# Side-chain swaps at a nanobody interface

The target is a bacterial protein annotated as "RNA signal recognition particle", and the binder is a nanobody, numbered sequentially along its chain.

Target sequence: MSYVDFFALPLPKGNEERYRQMAEIFKTVMREHGLLRYCEAVADDVPRGEVTDFYRAVAATEEETVVAAYALWPDKETRDLAWQRGMQDPRFGGPDEFASVFDGKRMFWGGFKPIVEYEAEQAK

Starting nanobody: QVQLQESGGGLVQAGGSLRLSCAASGNTLSLYFMGWYRQAPGKEREFVAAINRDGLAGYADSVKGRFTISRDNAKNTVYLQMNSLKPEDTAVYYCASIFKGYWGQGTQVTVSS

This is the structural model for those sequences.
């Protein structure tokens, strides 16, 4: 059974390139540990909500955008081991480096079990 | 807000053991990845060990087999058991929330020959 991590975080608009570089490192490292799919996406057409929305969920300021991301794994065991090995990988940054790019205090994430999936057939 | 407080440092002879504690207070439900880092005089702060909420742990090569990180989520406390200590383990040891950017104030560990 596949397993997916979802993330949301506020990102200072001036830090998008720095964030992209961090994400490329995450992709490179986690591909070595069984990552199946990975996407980091910056808000483009994200509506405001009366009760909540992506911007309010991460307490984004006017100077920030929102990133939504996911990582797909073959199963939870593979995902857990990948995080363990990734966190000790010297290519990953430490807490000071992460804090220099975005406010981790407002990031949230978690692991989810897919209940419906679809993958479109590739064009010939 | 989260506050992290290390304790358990001290002076120990080479080959000895110490157990460090990191007590977390405040809004601790968000503390998923916790870690230990250390800084020796004149050196950069370096990674020692990390642990996720479920107890899955990782270590720097220099401490594997000698150090064990653990956590007690009910007490909001992370531990570092340090065995077979060497003079090169002498450093200030810091507890950190890896993604949330919280640091403790550090505790001194001194290993004498």
């Amino acid at each position: 059974m596949s397993y997916v991590d979802f993330f949301a975080l506020p990102l200072p608009k001036g830090n998008e390139e720095r964030y992209r570089q961090m994400a490329e490192i995450f992709k490179t490292v986690m591909r070595e540990h069984g990552l199946l799919r990975y996407c980091e996406a910056v808000a483009d057409d994200v509506p405001r909500g009366e009760v909540t929305d992506f911007y309010r969920a991460v307490a984004a300021t006017e100077e920030e955008t929102v990133v939504a991301a996911y990582a797909l794994w073959p199963d939870k065991e593979t995902r857990d081991l990948a995080w363990q090995r990734g966190m000790q990988d010297p290519r990953f940054g430490g807490p000071d480096e992460f804090a220099s790019v975005f406010d981790g205090k407002r990031m949230f994430w978690g692991g989810f079990k897919p209940i419906v999936e679809y993958e479109a057939e590739q064009a010939k | 807000q989260v506050q992290l407080q290390e304790s358990g440092g001290g002076l120990v002879q080479a080959g000895g053991s110490l157990r460090l504690s990191c007590a977390a207070s405040g809004n601790t439900l968000s503390l998923y990845f916790m870690g230990w880092y250390r800084q020796a005089p004149g050196k950069e702060r370096e990674f020692v060990a990390a642990i996720n909420r479920d107890g899955l742990a990782g270590y720097a090569d220099s401490v594997k087999g000698r150090f064990t990180i653990s956590r007690d989520n009910a007490k909001n406390t992370v531990y570092l058991q340090m065995n077979s200590l060497k003079p090169e383990d002498t450093a200030v040891y810091y507890c950190a929330s890896i993604f949330k950017g919280y640091w403790g104030q550090g505790t001194q560990v001194t290993v004498s020959s």

All structures and binding effects here are computed, and none has been tested experimentally.

The nanobody starts against a largely helical surface. In CDR1, Y32 and F33 meet the target's strand residue W109, with F33 also reaching W83 and M87. CDR2 lies along target D80, Q84 and Q88, while CDR3 touches W83, M87, F98, G104, K105 and M107. From the framework, F47 meets target Q88, and Y37 and W103 rest on P95.

Each variant is compared with the template, the best design so far, which is initially the starting nanobody.

## 1. Position 58 in CDR2

Swapping G to L at position 58 gives a large predicted loss. The glycine only grazes target Q84 and Q88, and the variant cannot be placed reliably on the target. There may be no room here for a bulky side chain.

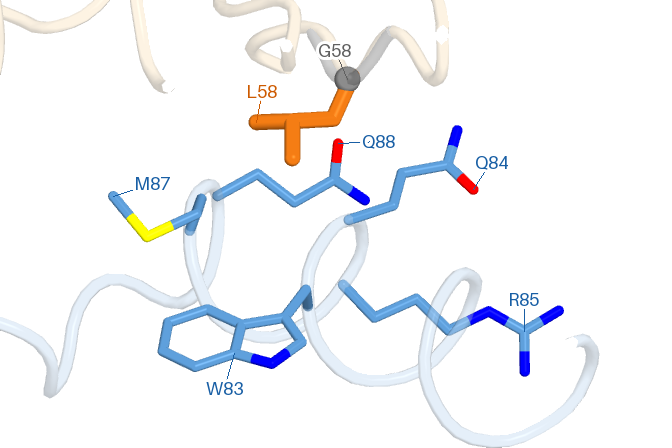
G to L at position 58, overlaid on the template's pose near target Q84 and Q88, with the old side chain gray, the new orange and target residues blue. These views use one predicted model apiece and draw its polar contacts as dashes; the text goes by what most predictions agree on, which may be fewer bonds.

## 2. Position 100 in CDR3

With K to Q at position 100, predicted affinity increases greatly. Glutamine gives up lysine's hydrogen bonds to the target backbone at G104 and M107, but keeps its packing and its own backbone hydrogen bond with K105. Binder F99 also gains target W109. Removing a positive charge beside K105 may outweigh the lost bonds. This becomes the template.

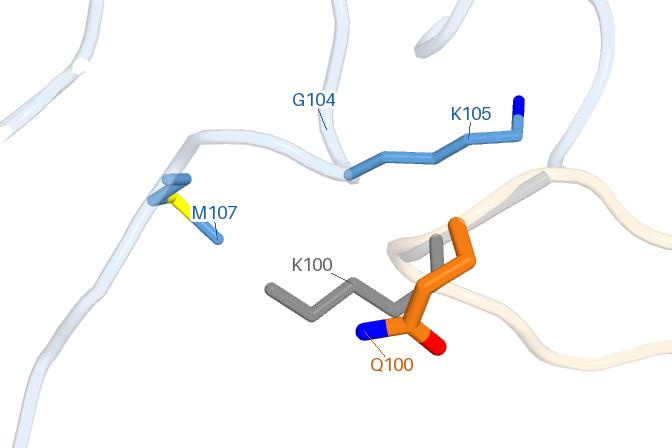
K to Q at position 100, with target G104, K105 and M107.

## 3. Position 50 in CDR2

A to F at position 50 is predicted to be beneficial. Alanine touches only target M87, whereas the ring also covers Q84, and binder F99 picks up target F92. Phenylalanine probably fills spare space against the helix. The template now carries F50 and Q100.

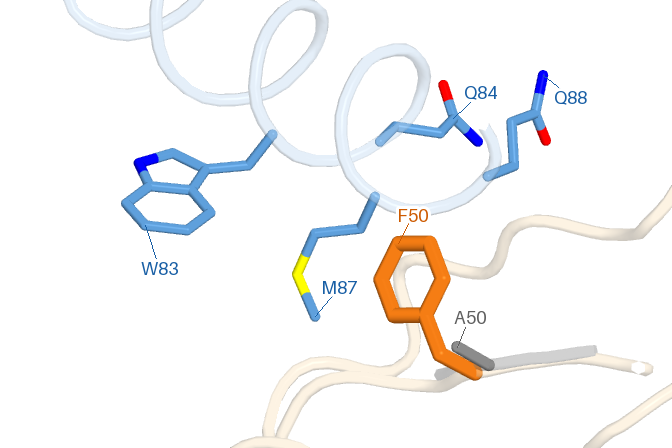
A to F at position 50, with target W83, Q84, M87 and Q88.

## 4. Position 33 in CDR1

F to H at position 33 is expected to make a much weaker binder. Phenylalanine spans target W83, M87 and W109, while histidine yields no dependable model of the complex. Its smaller, more polar ring likely suits this hydrophobic patch poorly.

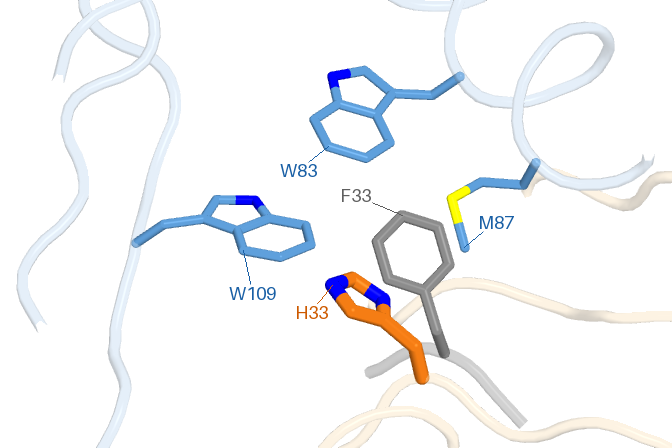
F to H at position 33, with target W83, M87 and W109.

## 5. Position 100 in CDR3

Q to Y at position 100 is predicted to be strongly deleterious. Tyrosine rests on target G104 and K105 but loses the backbone hydrogen bond to K105. New contacts from binder L29 to target W109, and binder I98 to target P95, do not compensate. The ring may displace the loop, and Q100 stays.

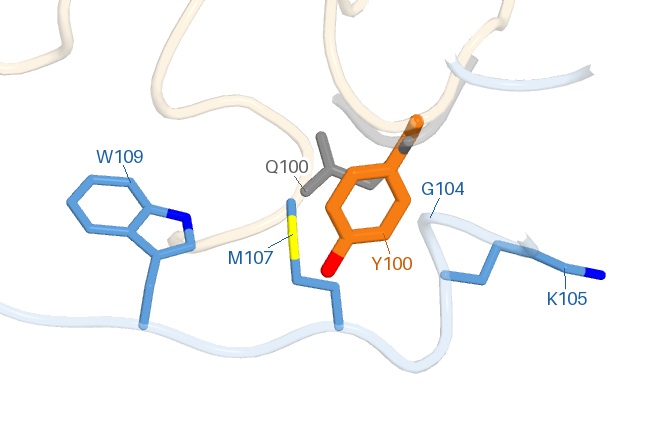
Q to Y at position 100, with target G104, K105, M107 and W109.

## 6. Position 33 in CDR1

Changing F to S at position 33 sharply lowers predicted affinity. Serine merely brushes target W109 and reaches neither W83 nor M87. Binder Y32, Y59 and F99 lose contacts while F50, R53 and D61 gain others, suggesting that the nanobody shifts without the ring.

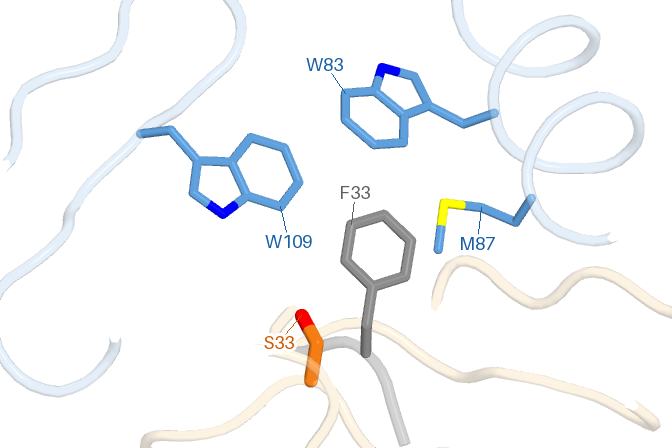
F to S at position 33, with target W83, M87 and W109.

## 7. Position 33 in CDR1

The variant with F to Q at position 33 is predicted to bind far worse. Glutamine hardly meets target M87 and W109, and binder Y32, I98 and F99 each lose a contact. A polar chain, even a longer one, seems unable to replace the flat hydrophobic face.

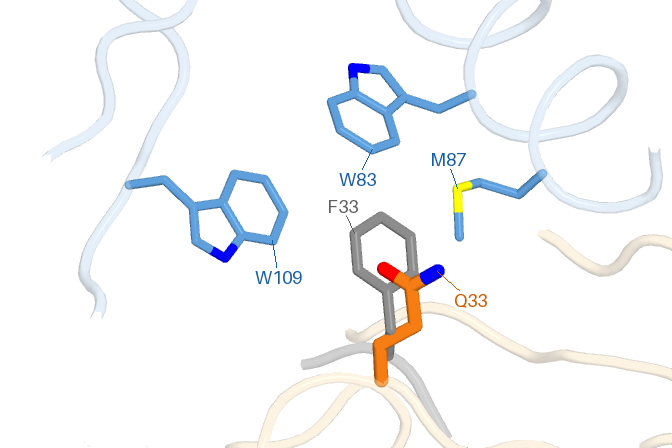
F to Q at position 33, with target W83, M87 and W109.

## 8. Position 98 in CDR3

I to V at position 98 is predicted to be neutral. Both branched side chains sit against target M87, so isoleucine's extra carbon appears dispensable. The template keeps I98.

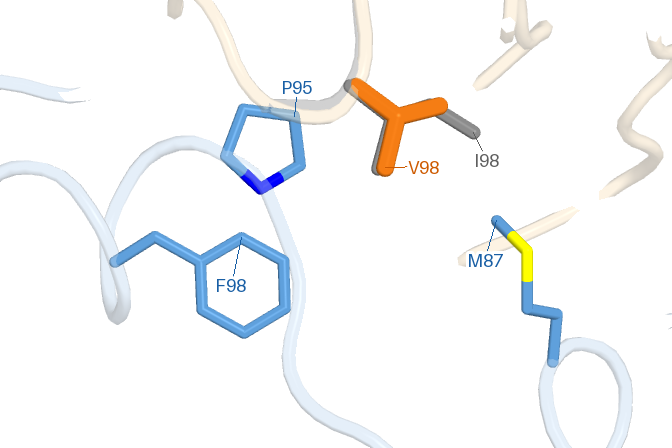
I to V at position 98, with target M87, P95 and F98.

## 9. Position 50 in CDR2

F to Y at position 50 brings a large predicted loss. Tyrosine keeps target Q84 and M87, adds Q88 and hydrogen-bonds to the backbone of W83 and Q84, while binder F99 loses target F92. Burying a hydroxyl against a helix whose backbone is already hydrogen-bonded may cost more than it returns.

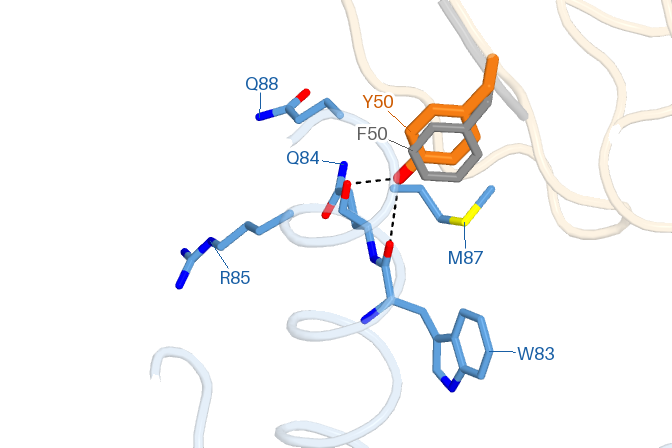
F to Y at position 50, with target W83, Q84, M87 and Q88.

## 10. Position 98 in CDR3

With I to W at position 98, predicted affinity decreases. Tryptophan extends beyond target M87 to F92, G94, P95 and F98, but binder F99 loses its hold on F92. The large ring may gain its contacts by crowding its neighbor.

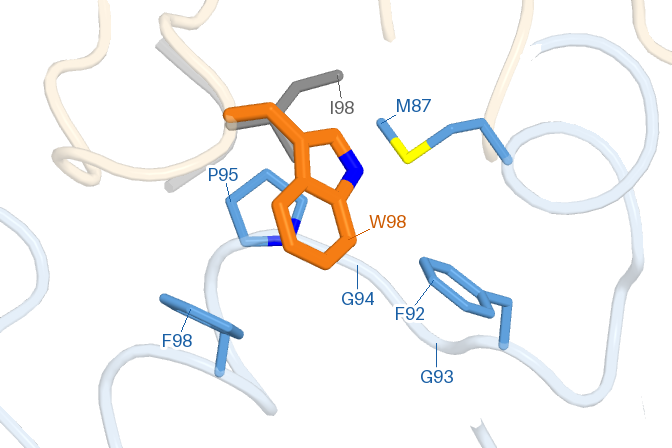
I to W at position 98, with target M87, F92, G94, P95 and F98.

## 11. Position 33 in CDR1

F to L at position 33 is predicted to be highly deleterious. Leucine skims target W83 and M87 and misses W109, and binder F99 loses target F92. Hydrophobicity alone seems insufficient without the ring's shape and reach, so F33 remains.

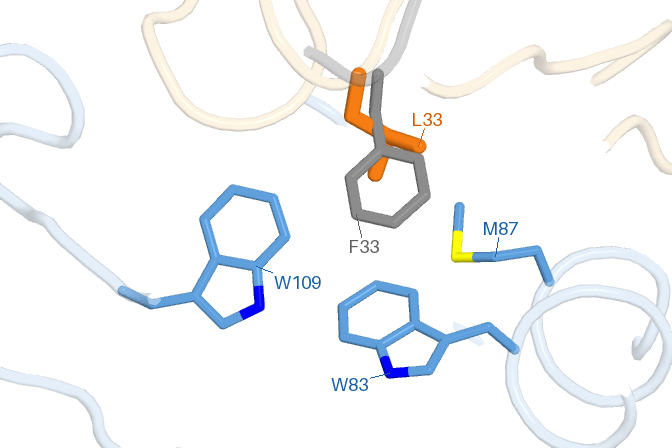
F to L at position 33, with target W83, M87 and W109.

## 12. Position 100 in CDR3

Swapping Q to W at position 100 is expected to give a far weaker binder. Glutamine sits against target K105, but with tryptophan the binding geometry is uncertain. As with tyrosine, a rigid ring may be too bulky here.

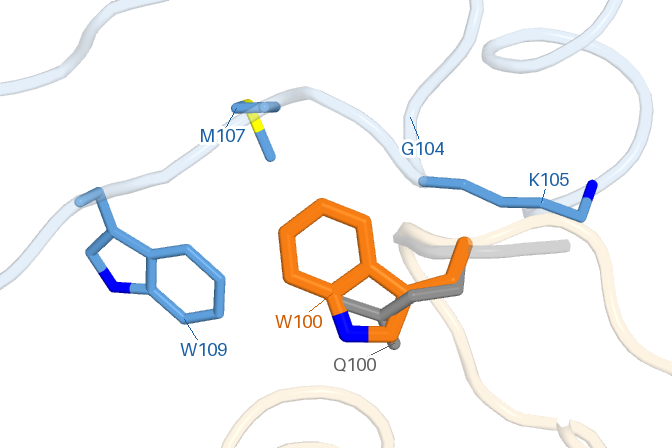
Q to W at position 100, overlaid on the template's pose, with target G104, K105, M107 and W109.

## 13. Position 58 in CDR2

For G to Y at position 58, predicted affinity falls steeply. The template's glycine lightly touches target Q88, and the variant has no trustworthy placement. Glycine may matter for the space it leaves or the backbone shape it allows.

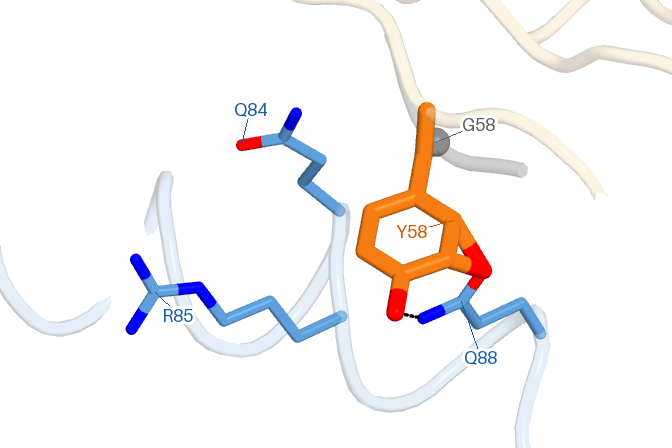
G to Y at position 58, with target Q84, R85 and Q88.

## 14. Position 56 in CDR2

L to M at position 56 gives a predicted gain. Leucine lies on target D80 and Q84, whereas methionine meets W83 and Q84. Trading a charged neighbor for an aromatic one plausibly suits this flexible, sulfur-containing side chain. M56 joins the template.

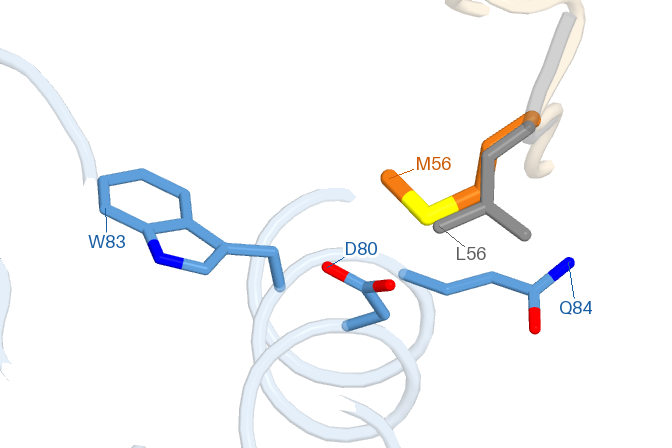
L to M at position 56, with target D80, W83 and Q84.

## 15. Position 98 in CDR3

The variant with I to R at position 98 is predicted to bind worse. Arginine keeps target M87 and hydrogen-bonds to its backbone, but loses target F98. Binder F99 trades target F92 for W109, and binder F50 gains target Q88. A long, charged chain probably fits these nonpolar surroundings badly.

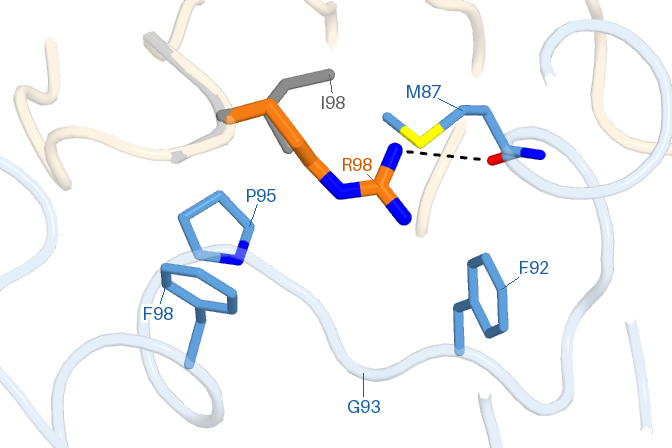
I to R at position 98, with target M87, F92, P95 and F98.

## 16. Position 97 in CDR3

S to G at position 97 leaves predicted affinity about the same. Serine's faint contact with target P95 disappears, while binder I98 now reaches that proline. The serine side chain seems to contribute little, and the template is unchanged.

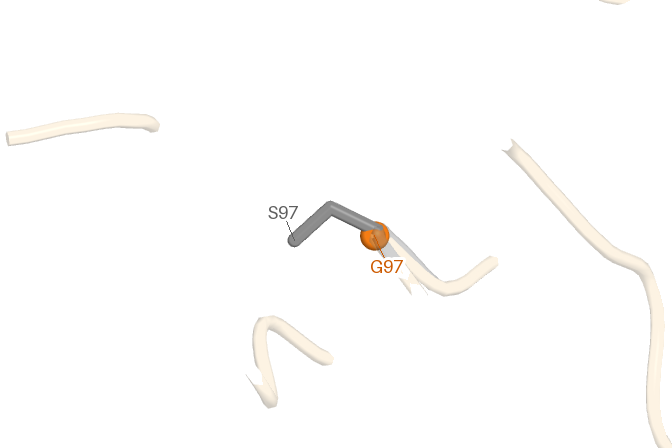
S to G at position 97, with no target residue near enough to draw.

## 17. Position 97 in CDR3

S to P at position 97 produces a large predicted loss. Proline makes no lasting target contact. Binder F99 loses target F92, and binder Q100 touches target G104 but loses its backbone hydrogen bond to K105. Since glycine is tolerated, proline's constrained backbone probably distorts CDR3.

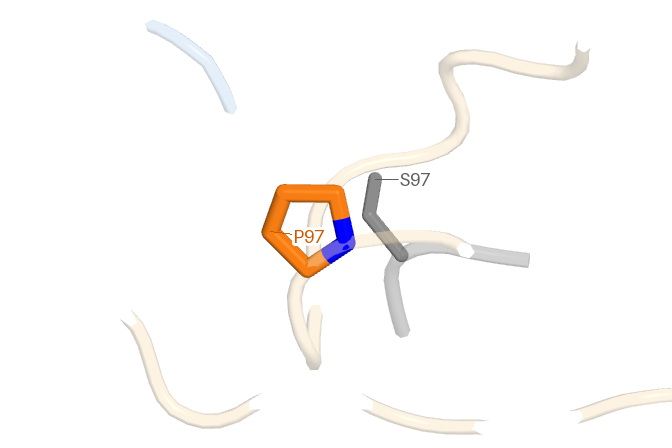
S to P at position 97, with no target residue near enough to draw.

## 18. Position 99 in CDR3

F to L at position 99 is predicted to bind much worse. Phenylalanine contacts target W83, M87, F92, F98 and M107, while leucine reaches only M107 and W109. Binder F50 gains target Q88, but leucine is likely too small to fill the aromatic-lined site.

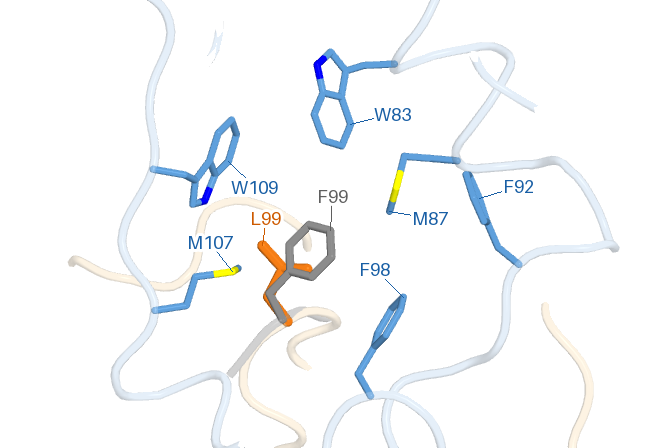
F to L at position 99, with target W83, M87, F92, F98, M107 and W109.

## What this target wants from a binder

The best design combines K to Q at position 100, A to F at position 50 and L to M at position 56. It is confidently modeled and predicted to bind far better than the start.

Final nanobody: QVQLQESGGGLVQAGGSLRLSCAASGNTLSLYFMGWYRQAPGKEREFVAFINRDGMAGYADSVKGRFTISRDNAKNTVYLQMNSLKPEDTAVYYCASIFQGYWGQGTQVTVSS

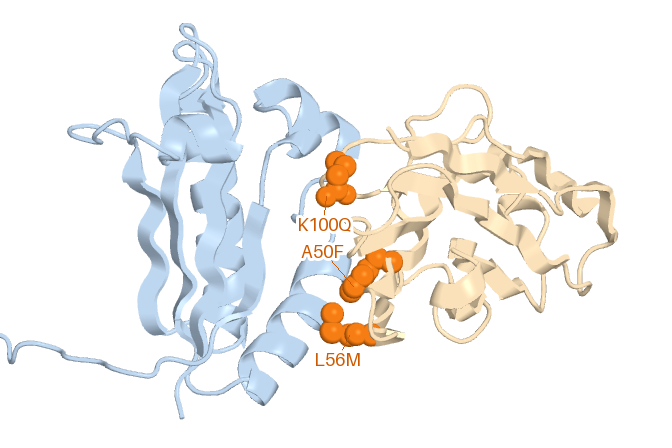
The final complex, with the target pale blue, the binder pale orange and side chains differing from the start as orange spheres.

The predictions favor phenylalanines at binder positions 33 and 99, covering the target's hydrophobic surface around W83, M87, F92, F98, M107 and W109. Along the target's W83–Q88 stretch, they favor phenylalanine at binder position 50, methionine at 56 and glycine at 58. Position 98 suits a compact branched side chain, and 100 suits uncharged glutamine beside target K105. Binder Y32, Y37, F47, A57, Y59, Y102 and W103 complete the interface but are never varied.

The models disfavor smaller or polar replacements at 33, leucine at 99, tyrosine at 50, bulk at 58, proline at 97, tryptophan or arginine at 98, and lysine or large rings at 100. Close nonpolar fit and an undisturbed CDR3 appear to matter more than additional contacts or hydrogen bonds.